The target was a gluconate 2-dehydrogenase subunit 3 family protein from Chloroflexota.

Target sequence: MPTIDRQLTDVDRVVLTRVMDLIIPPAGDFPGAGGLGLAERLERASMRYGRLRSGLLTVLDAMSLDIASRIEGGFAALDEERQIAAVASVESDLPIQFSEFVELVYETYYTNSRVYEHIGWAGRPPQPEGFDLKPWDPTILEKIRTREPFWRGVR

Starting minibinder sequence: DYSFAEKKISELMKKADGLDLKEFIKKLLEVKDEIFKNFEEQGLDEEEETIAFADRLIALALGSFFYLKGELKFPPN

Predicted starting complex, target first:
């Protein structure tokens, strides 16, 4: 059943932030997608296209219906293993919407300037052979986030 | 027309399993240069929408690389 457009609640944002961290978790001292505070940016990015918005809301609604979450008083109350299982169940039940959601998480995280600096993409001193190419300016990515198409052919 | 960009990224991703991160980033930057050269040949290289598309495509390639290396549990389609 298609999800009617609505505003995200505070609970939705807590769930979204945690799921973003399950999709792209912290690495050492560097935060994951949720820990970087990217949930609000992802929500705004979803507003560019009705399909992305509807897909985001559909995924969040499915998360709210997770039985273990409802028994335990919310998704955040589950341990990580059960959180991963709930997300995997949504992936299985809603493969198209979930895949589009994952792409949006990847876009939001891997266009972030702090992430590019962390992985050695932008602003790094040249390596002797590997990175003497001019890196692109990661601040351009922040300006471009309003663009319509998303990638479907990587796999 | 973005099909050249999609093709170049797809070709790189087919080879990505044999690369470490440093090697992958080097090749991805080379592919990005090829993609923007193609956009310039089409007169699209200064269009905001084209730049955004290319940057999102690069972001998906990076995420897919980390998935292929076992760092992430949930791939895109």
């Amino acid at each position: 059943m298609p999800t009617i457009d609505r505003q995200l609640t505070d609970v939705d944002r807590v769930v979204l932030t945690r799921v973003m961290d399950l999709i792209i978790p912290p690495a050492g001292d560097f935060p994951g997608a949720g820990g970087l505070g990217l949930a609000e940016r992802l929500e705004r990015a979803s507003m560019r296209y009705g399909r992305l918005r509807s897909g985001l809301l559909t995924v969040l609604d499915a998360m709210s219906l997770d039985i273990a979450s409802r028994i335990e008083g919310g998704f955040a109350a589950l341990d990580e293993e059960r959180q991963i299982a709930a997300v995997a169940s949504v992936e299985s039940d809603l493969p198209i919407q979930f895949s589009e959601f994952v792409e949006l998480v990847y876009e939001t995280y891997y266009t972030n300037s702090r992430v590019y600096e962390h992985i050695g993409w932008a602003g790094r001193p040249p390596q002797p052979e590997g990175f003497d190419l001019k890196p692109w300016d990661p601040t351009i990515l922040e300006k471009i986030r309003t663009r319509e198409p998303f990638w479907r052919g990587v796999r | 027309d973005y099909s050249f960009a999609e093709k170049k990224i797809s070709e790189l991703m087919k080879k990505a399993d044999g690369l470490d991160l440093k090697e992958f980033i080097k090749k991805l930057l080379e592919v990005k240069d090829e993609i923007f050269k193609n956009f310039e040949e089409q007169g699209l290289d200064e269009e905001e929408e084209t730049i955004a598309f290319a940057d999102r495509l690069i972001a998906l390639a990076l995420g897919s690389f980390f998935y292929l290396k076992g760092e992430l549990k949930f791939p895109p389609n």

All structures and binding effects described here were predicted by computation; none was measured.

## Candidate 1

E6->L/A59->I was predicted to render the binder far less sticky toward the target than its parent, the starting design. A59, on binder helix 3, had rested against target Y110. Isoleucine also reached Y106, P126 and P128, but the binder shifted and its L60 left target E103 and Y106, suggesting crowding. L6, on helix 1, only grazed target I140.

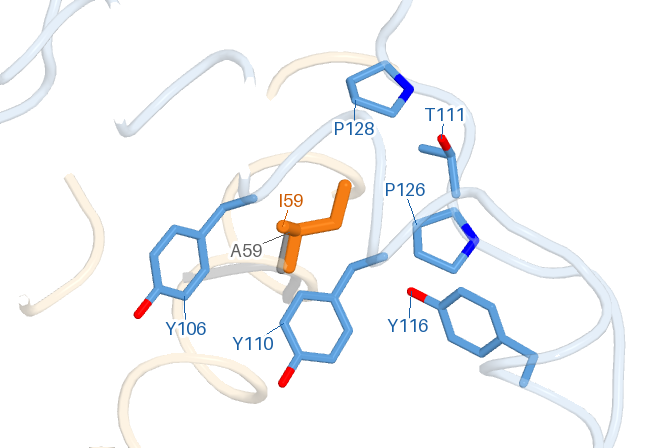
A59->I near target Y106, Y110, P126 and P128, with the old binder laid onto the new pose (old side chain gray, new orange, target residues blue). Only one of the repeated predictions is pictured each time, with dashes for its possible hydrogen bonds; the text counts only contacts that most of the models share.

## Candidate 2

For E6->N/I25->L, the predicted effect on binding was stabilizing. N6 met target I144, whereas the glutamate had lacked a steady partner. On binder helix 2, L25 kept target W121 and exchanged I119 for G120. Either the neutral amide or the differently branched leucine may have fitted better, and both changes passed into the new parent.

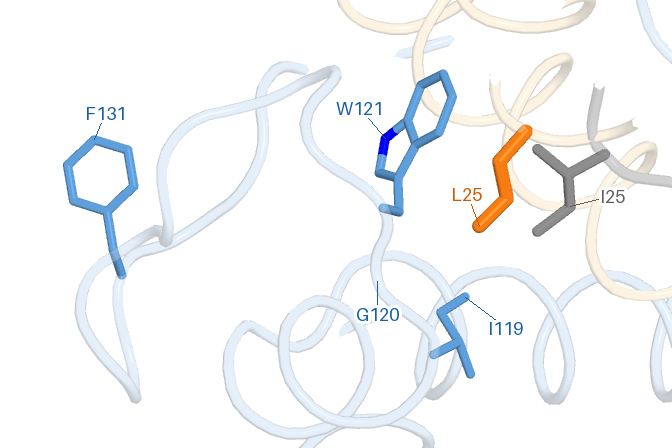
I25->L beside target I119, G120, W121 and F131.

## Candidate 3

I58->M/S64->W scored as a loss in predicted binding. Methionine kept the contact with target W121. Binder S64, however, had hydrogen-bonded to target W151 and lain against it, while tryptophan only brushed W151 and Y106. The binder moved and its M13 left target F150 and W151, perhaps because the large ring could not fit where serine had.

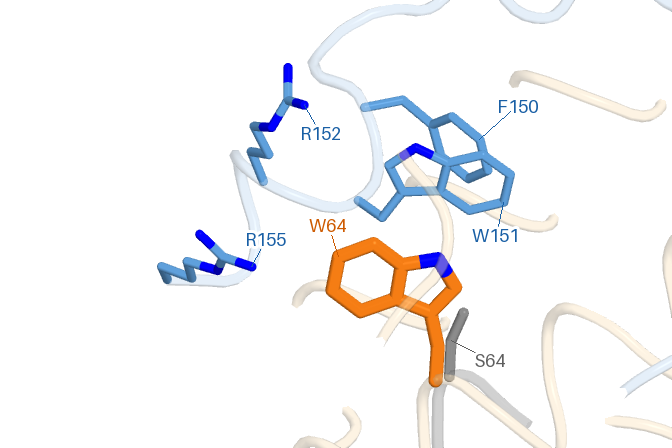
S64->W beside target F150, W151 and R152.

## Candidate 4

D55->E/Y67->Q left the modelled binder less sticky toward the target. The longer acid preserved the salt bridge to target R124, but glutamine gave up the tyrosine's contact with target W151. Binder F74 also lost its backbone hydrogen bond to target Y106, and either loss could have contributed.

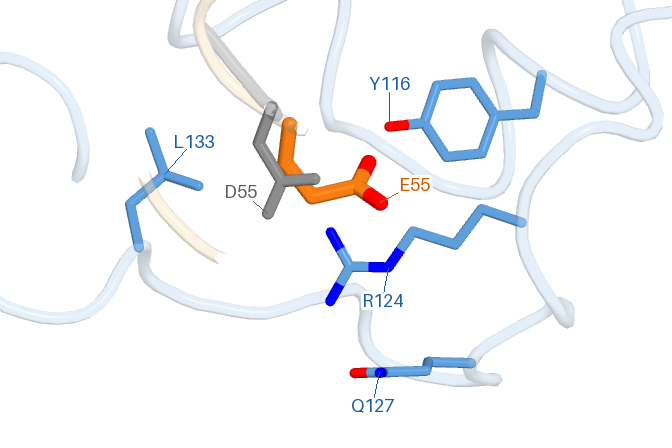
D55->E beside target Y116, R124 and Q127.

## Candidate 5

The computed verdict on L28->F/G63->L was strongly destabilizing for binding. The binder could not be placed reliably, so its new contacts were unknown. In the parent, L28 lay against target W121, and G63 skimmed target Y106 and Y110. A leucine may have found no room beside those rings, although the larger residue at 28 could also have interfered.

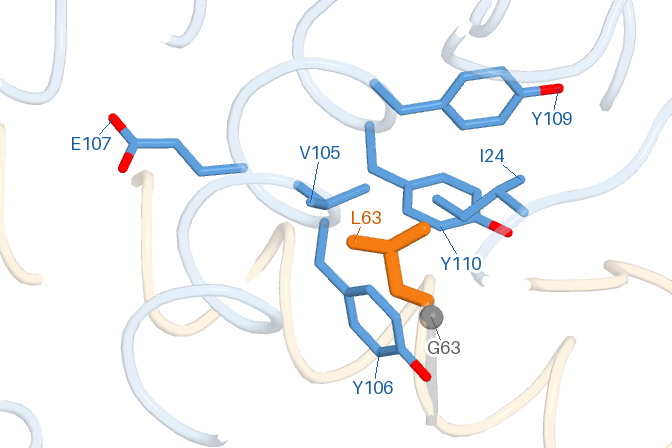
G63->L laid onto the parent's pose, near target I24, Y106 and Y110.

## Candidate 6

K14->E/L60->E registered a large loss in predicted binding. Binder position 14 had no steady target contact before or after. L60 had nestled against target E103, Y106 and F150, and its replacement put a negative charge near E103 and E107. Charge repulsion together with lost hydrophobic packing was the likeliest explanation.

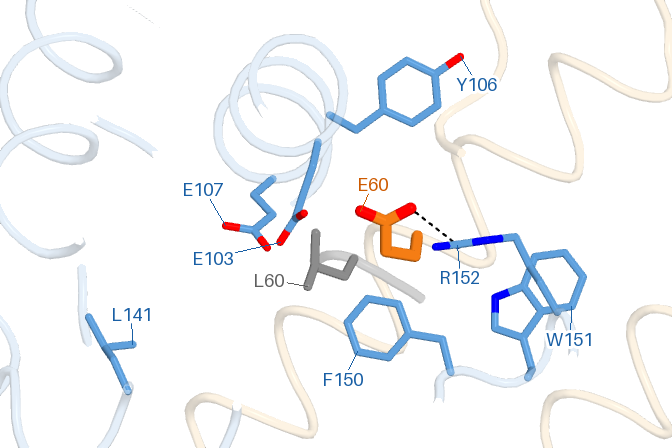
L60->E among target E103, Y106, E107 and F150.

## Candidate 7

F66->M/L72->W was predicted to make the binder much less sticky. Methionine retained target Y110 but lost I119. In the binder's C-terminal loop, W72 added target P25 to the leucine's partners, I24 and Y106. The pose shifted, and binder Y2 and F53 both left target I140, so the local gain seemed to come at a wider cost.

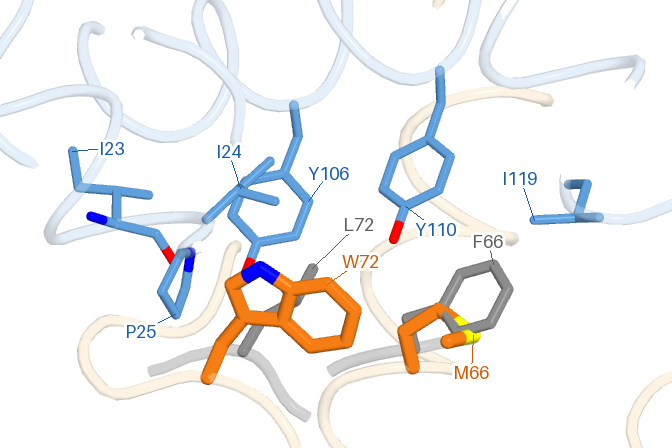
F66->M/L72->W beside target I24, P25, Y106, Y110 and I119.

## Candidate 8

A59->V/L68->Q was computed to be strongly destabilizing for binding. Valine touched target Y106, E107 and P126 as well as Y110, but binder L60 lost target Y106 and binder L62 lost target I119. This resembled the apparent crowding by isoleucine at 59. Q68, however, also surrendered the leucine's contact with target W151, so the causes could not be separated.

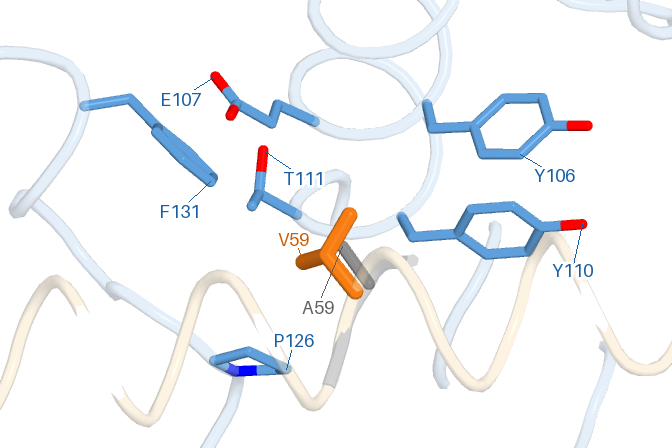
A59->V beside target Y106, E107, Y110 and P126.

## Candidate 9

S10->D/P76->E scored as a heavy loss in predicted binding, and no trustworthy pose emerged. In the parent, S10 had no steady partner, while P76 sat against target E103 and Y106. Glutamate might have loosened the loop and been repelled by E103, but there were no new contacts to confirm this.

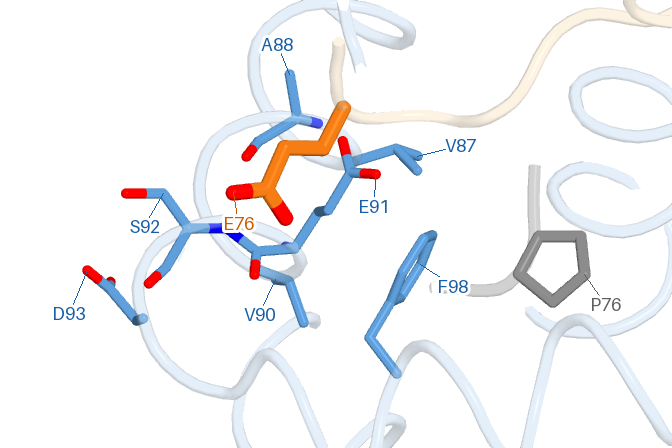
P76->E laid onto the parent's pose, with target V87, A88, E91 and F98.

## Candidate 10

S10->K/E48->Y left the modelled binder about as sticky as the parent, and neither change was kept. K10 reached target F150. Y48 lay against target L133 and hydrogen-bonded to the backbone of K134, the glutamate's former partner. Binder S64 lost its hydrogen bond to target W151, and the added contacts brought no net benefit.

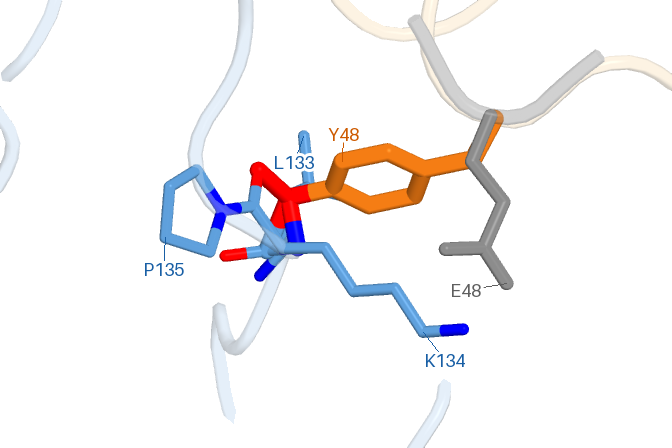
E48->Y beside target L133, K134 and P135.

## Candidate 11

For R56->T/F74->M, the predicted effect on binding was severely destabilizing, with no dependable pose. Binder R56 had formed a salt bridge with target E107 and touched W136 and L141. Binder F74 had occupied a hydrophobic patch of target I23, V87, A88 and F98. Removing either the long cation or the aromatic ring could have cost an anchor.

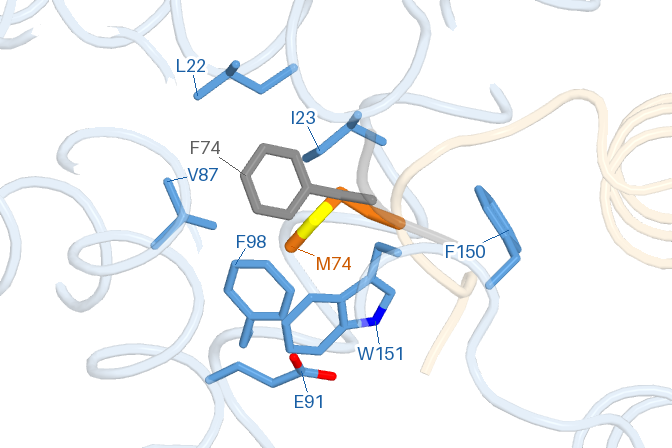
F74->M with target I23, V87, E91 and F98.

## Candidate 12

R56->L/G63->Y came out as a large loss in computed binding. Again the binder's placement was uncertain. Leucine could not form the salt bridge to target E107, and tyrosine added bulk where glycine had lain close to target Y106 and Y110. Both positions had featured in earlier losses, but neither was changed alone.

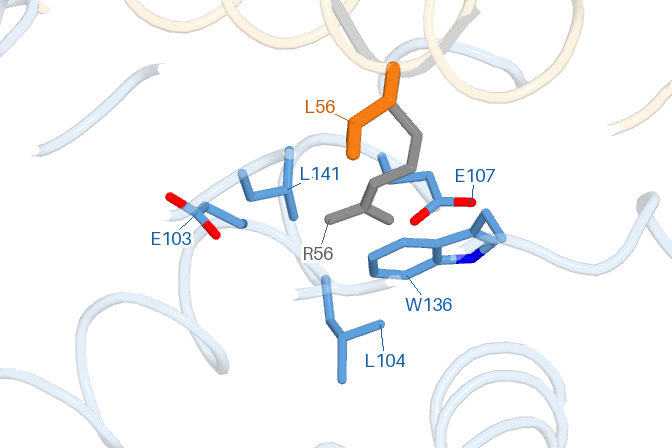
R56->L laid onto the parent's pose, near target E103, E107, W136 and L141.

## Candidate 13

N6->K/F74->W was predicted to render the binder far less sticky. K6 lost target I144 and only grazed I140. W74 reached target L22 and I84 and hydrogen-bonded to E91, but gave up A88 and the backbone hydrogen bond to Y106. The binder shifted, suggesting that the larger ring fitted only by displacing other parts of the interface.

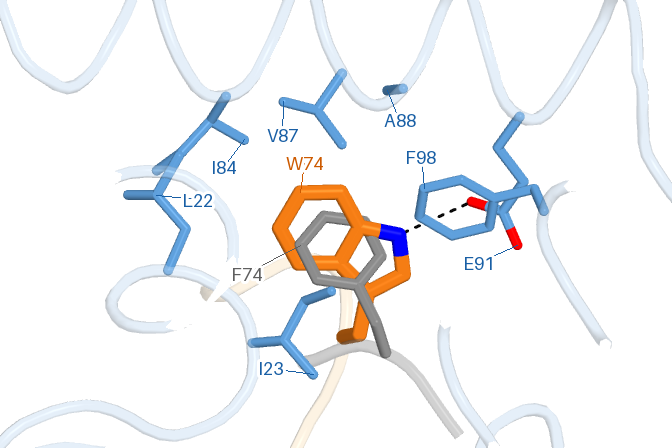
F74->W among target L22, I23, I84, V87, E91 and F98.

## Candidate 14

The computed verdict on L29->Y/F74->W was strongly destabilizing for binding. Y29 kept target W121 and added A122 and G123. W74 again gained a hydrogen bond to target E91 and lost the one to Y106. The pose moved, and binder I9 and M13 left target F150. Two similar results implicated the shared tryptophan without isolating it.

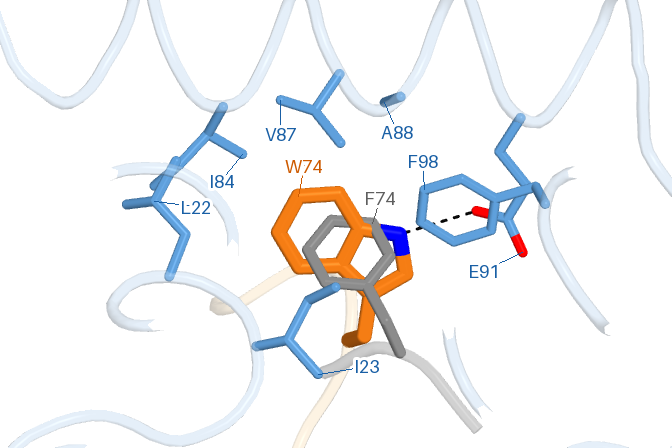
F74->W beside target L22, I84, V87, A88, E91 and F98.

## Candidate 15

R56->K/P75->S scored as a gain in predicted binding, and this candidate became the parent. Lysine kept the positive charge and still touched target E107 and W136, but its salt bridge went to E103. S75 made only glancing contacts, while binder P76 picked up target W151, previously touched by P75, and binder F74 regained target E91. The benefit may have come from the new charge pairing, a more accommodating loop, or both.

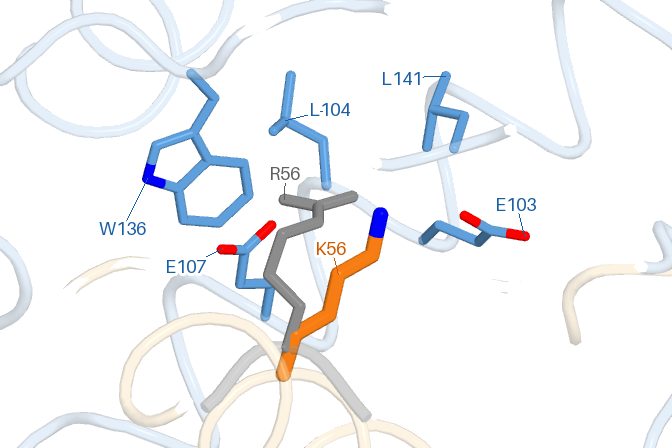
R56->K beside target E103, E107, W136 and L141.

## Candidate 16

L28->Y/A59->Y made the modelled binder far less sticky than the new parent. Y28 remained against target W121. Y59 spread over target Y106, E107 and Y110, while binder K56 lost target E107 and binder M13 lost target F150. As with isoleucine and valine, extra bulk at 59 appeared to disturb existing contacts.

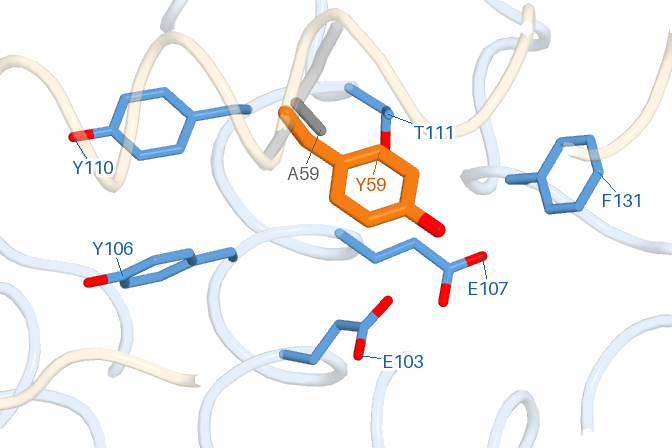
A59->Y beside target E103, Y106, E107 and Y110.

## The resulting design and the target's preferences

The best design was candidate 15, which carried E6->N/I25->L/R56->K/P75->S. It was predicted to bind far better than the starting design, and its interface was modelled with confidence.

Final sequence: DYSFANKKISELMKKADGLDLKEFLKKLLEVKDEIFKNFEEQGLDEEEETIAFADKLIALALGSFFYLKGELKFSPN

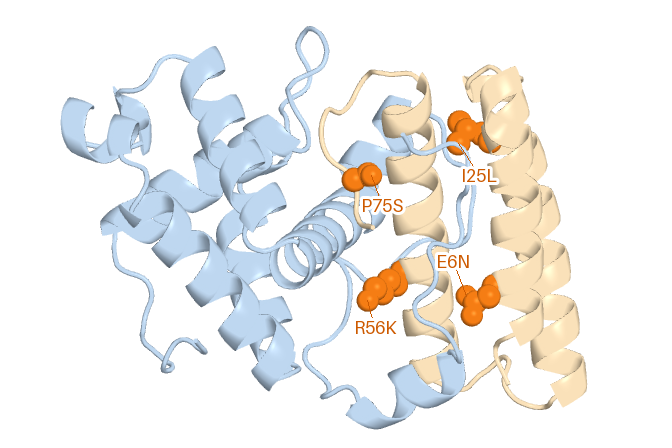
The whole final complex, with the target pale blue, the binder pale orange and the side chains that differ from the start as orange spheres.

The predictions favored a binder whose helix 3 laid hydrophobic side chains along the target: L60 against target E103, Y106 and F150, and binder L62 and F66 against target Y110 and I119. Between them, they favored small residues at binder positions 59, 63 and 64. Position 56 was best served by a positive charge facing target E103 and E107, with lysine in the best design. On either side, binder L25, L28, L29 and I58 gathered around target W121, and binder I9, M13 and L57 covered target F150. In the binder's terminal loop, the preferred residues were leucine at 72, proline at 76, and phenylalanine at 74, whose ring met the patch around target F98 while its backbone bonded to target Y106.

The predictions disfavored candidates with an acid at binder position 60 or 76, an uncharged residue at 56, added bulk at 59, 63, 64 or 72, or methionine or tryptophan at 74. Because every change was tested in a pair, these assignments remained inferences. Larger side chains often gained contacts of their own while others were lost, and the predictions favored preserving the fit of the whole interface.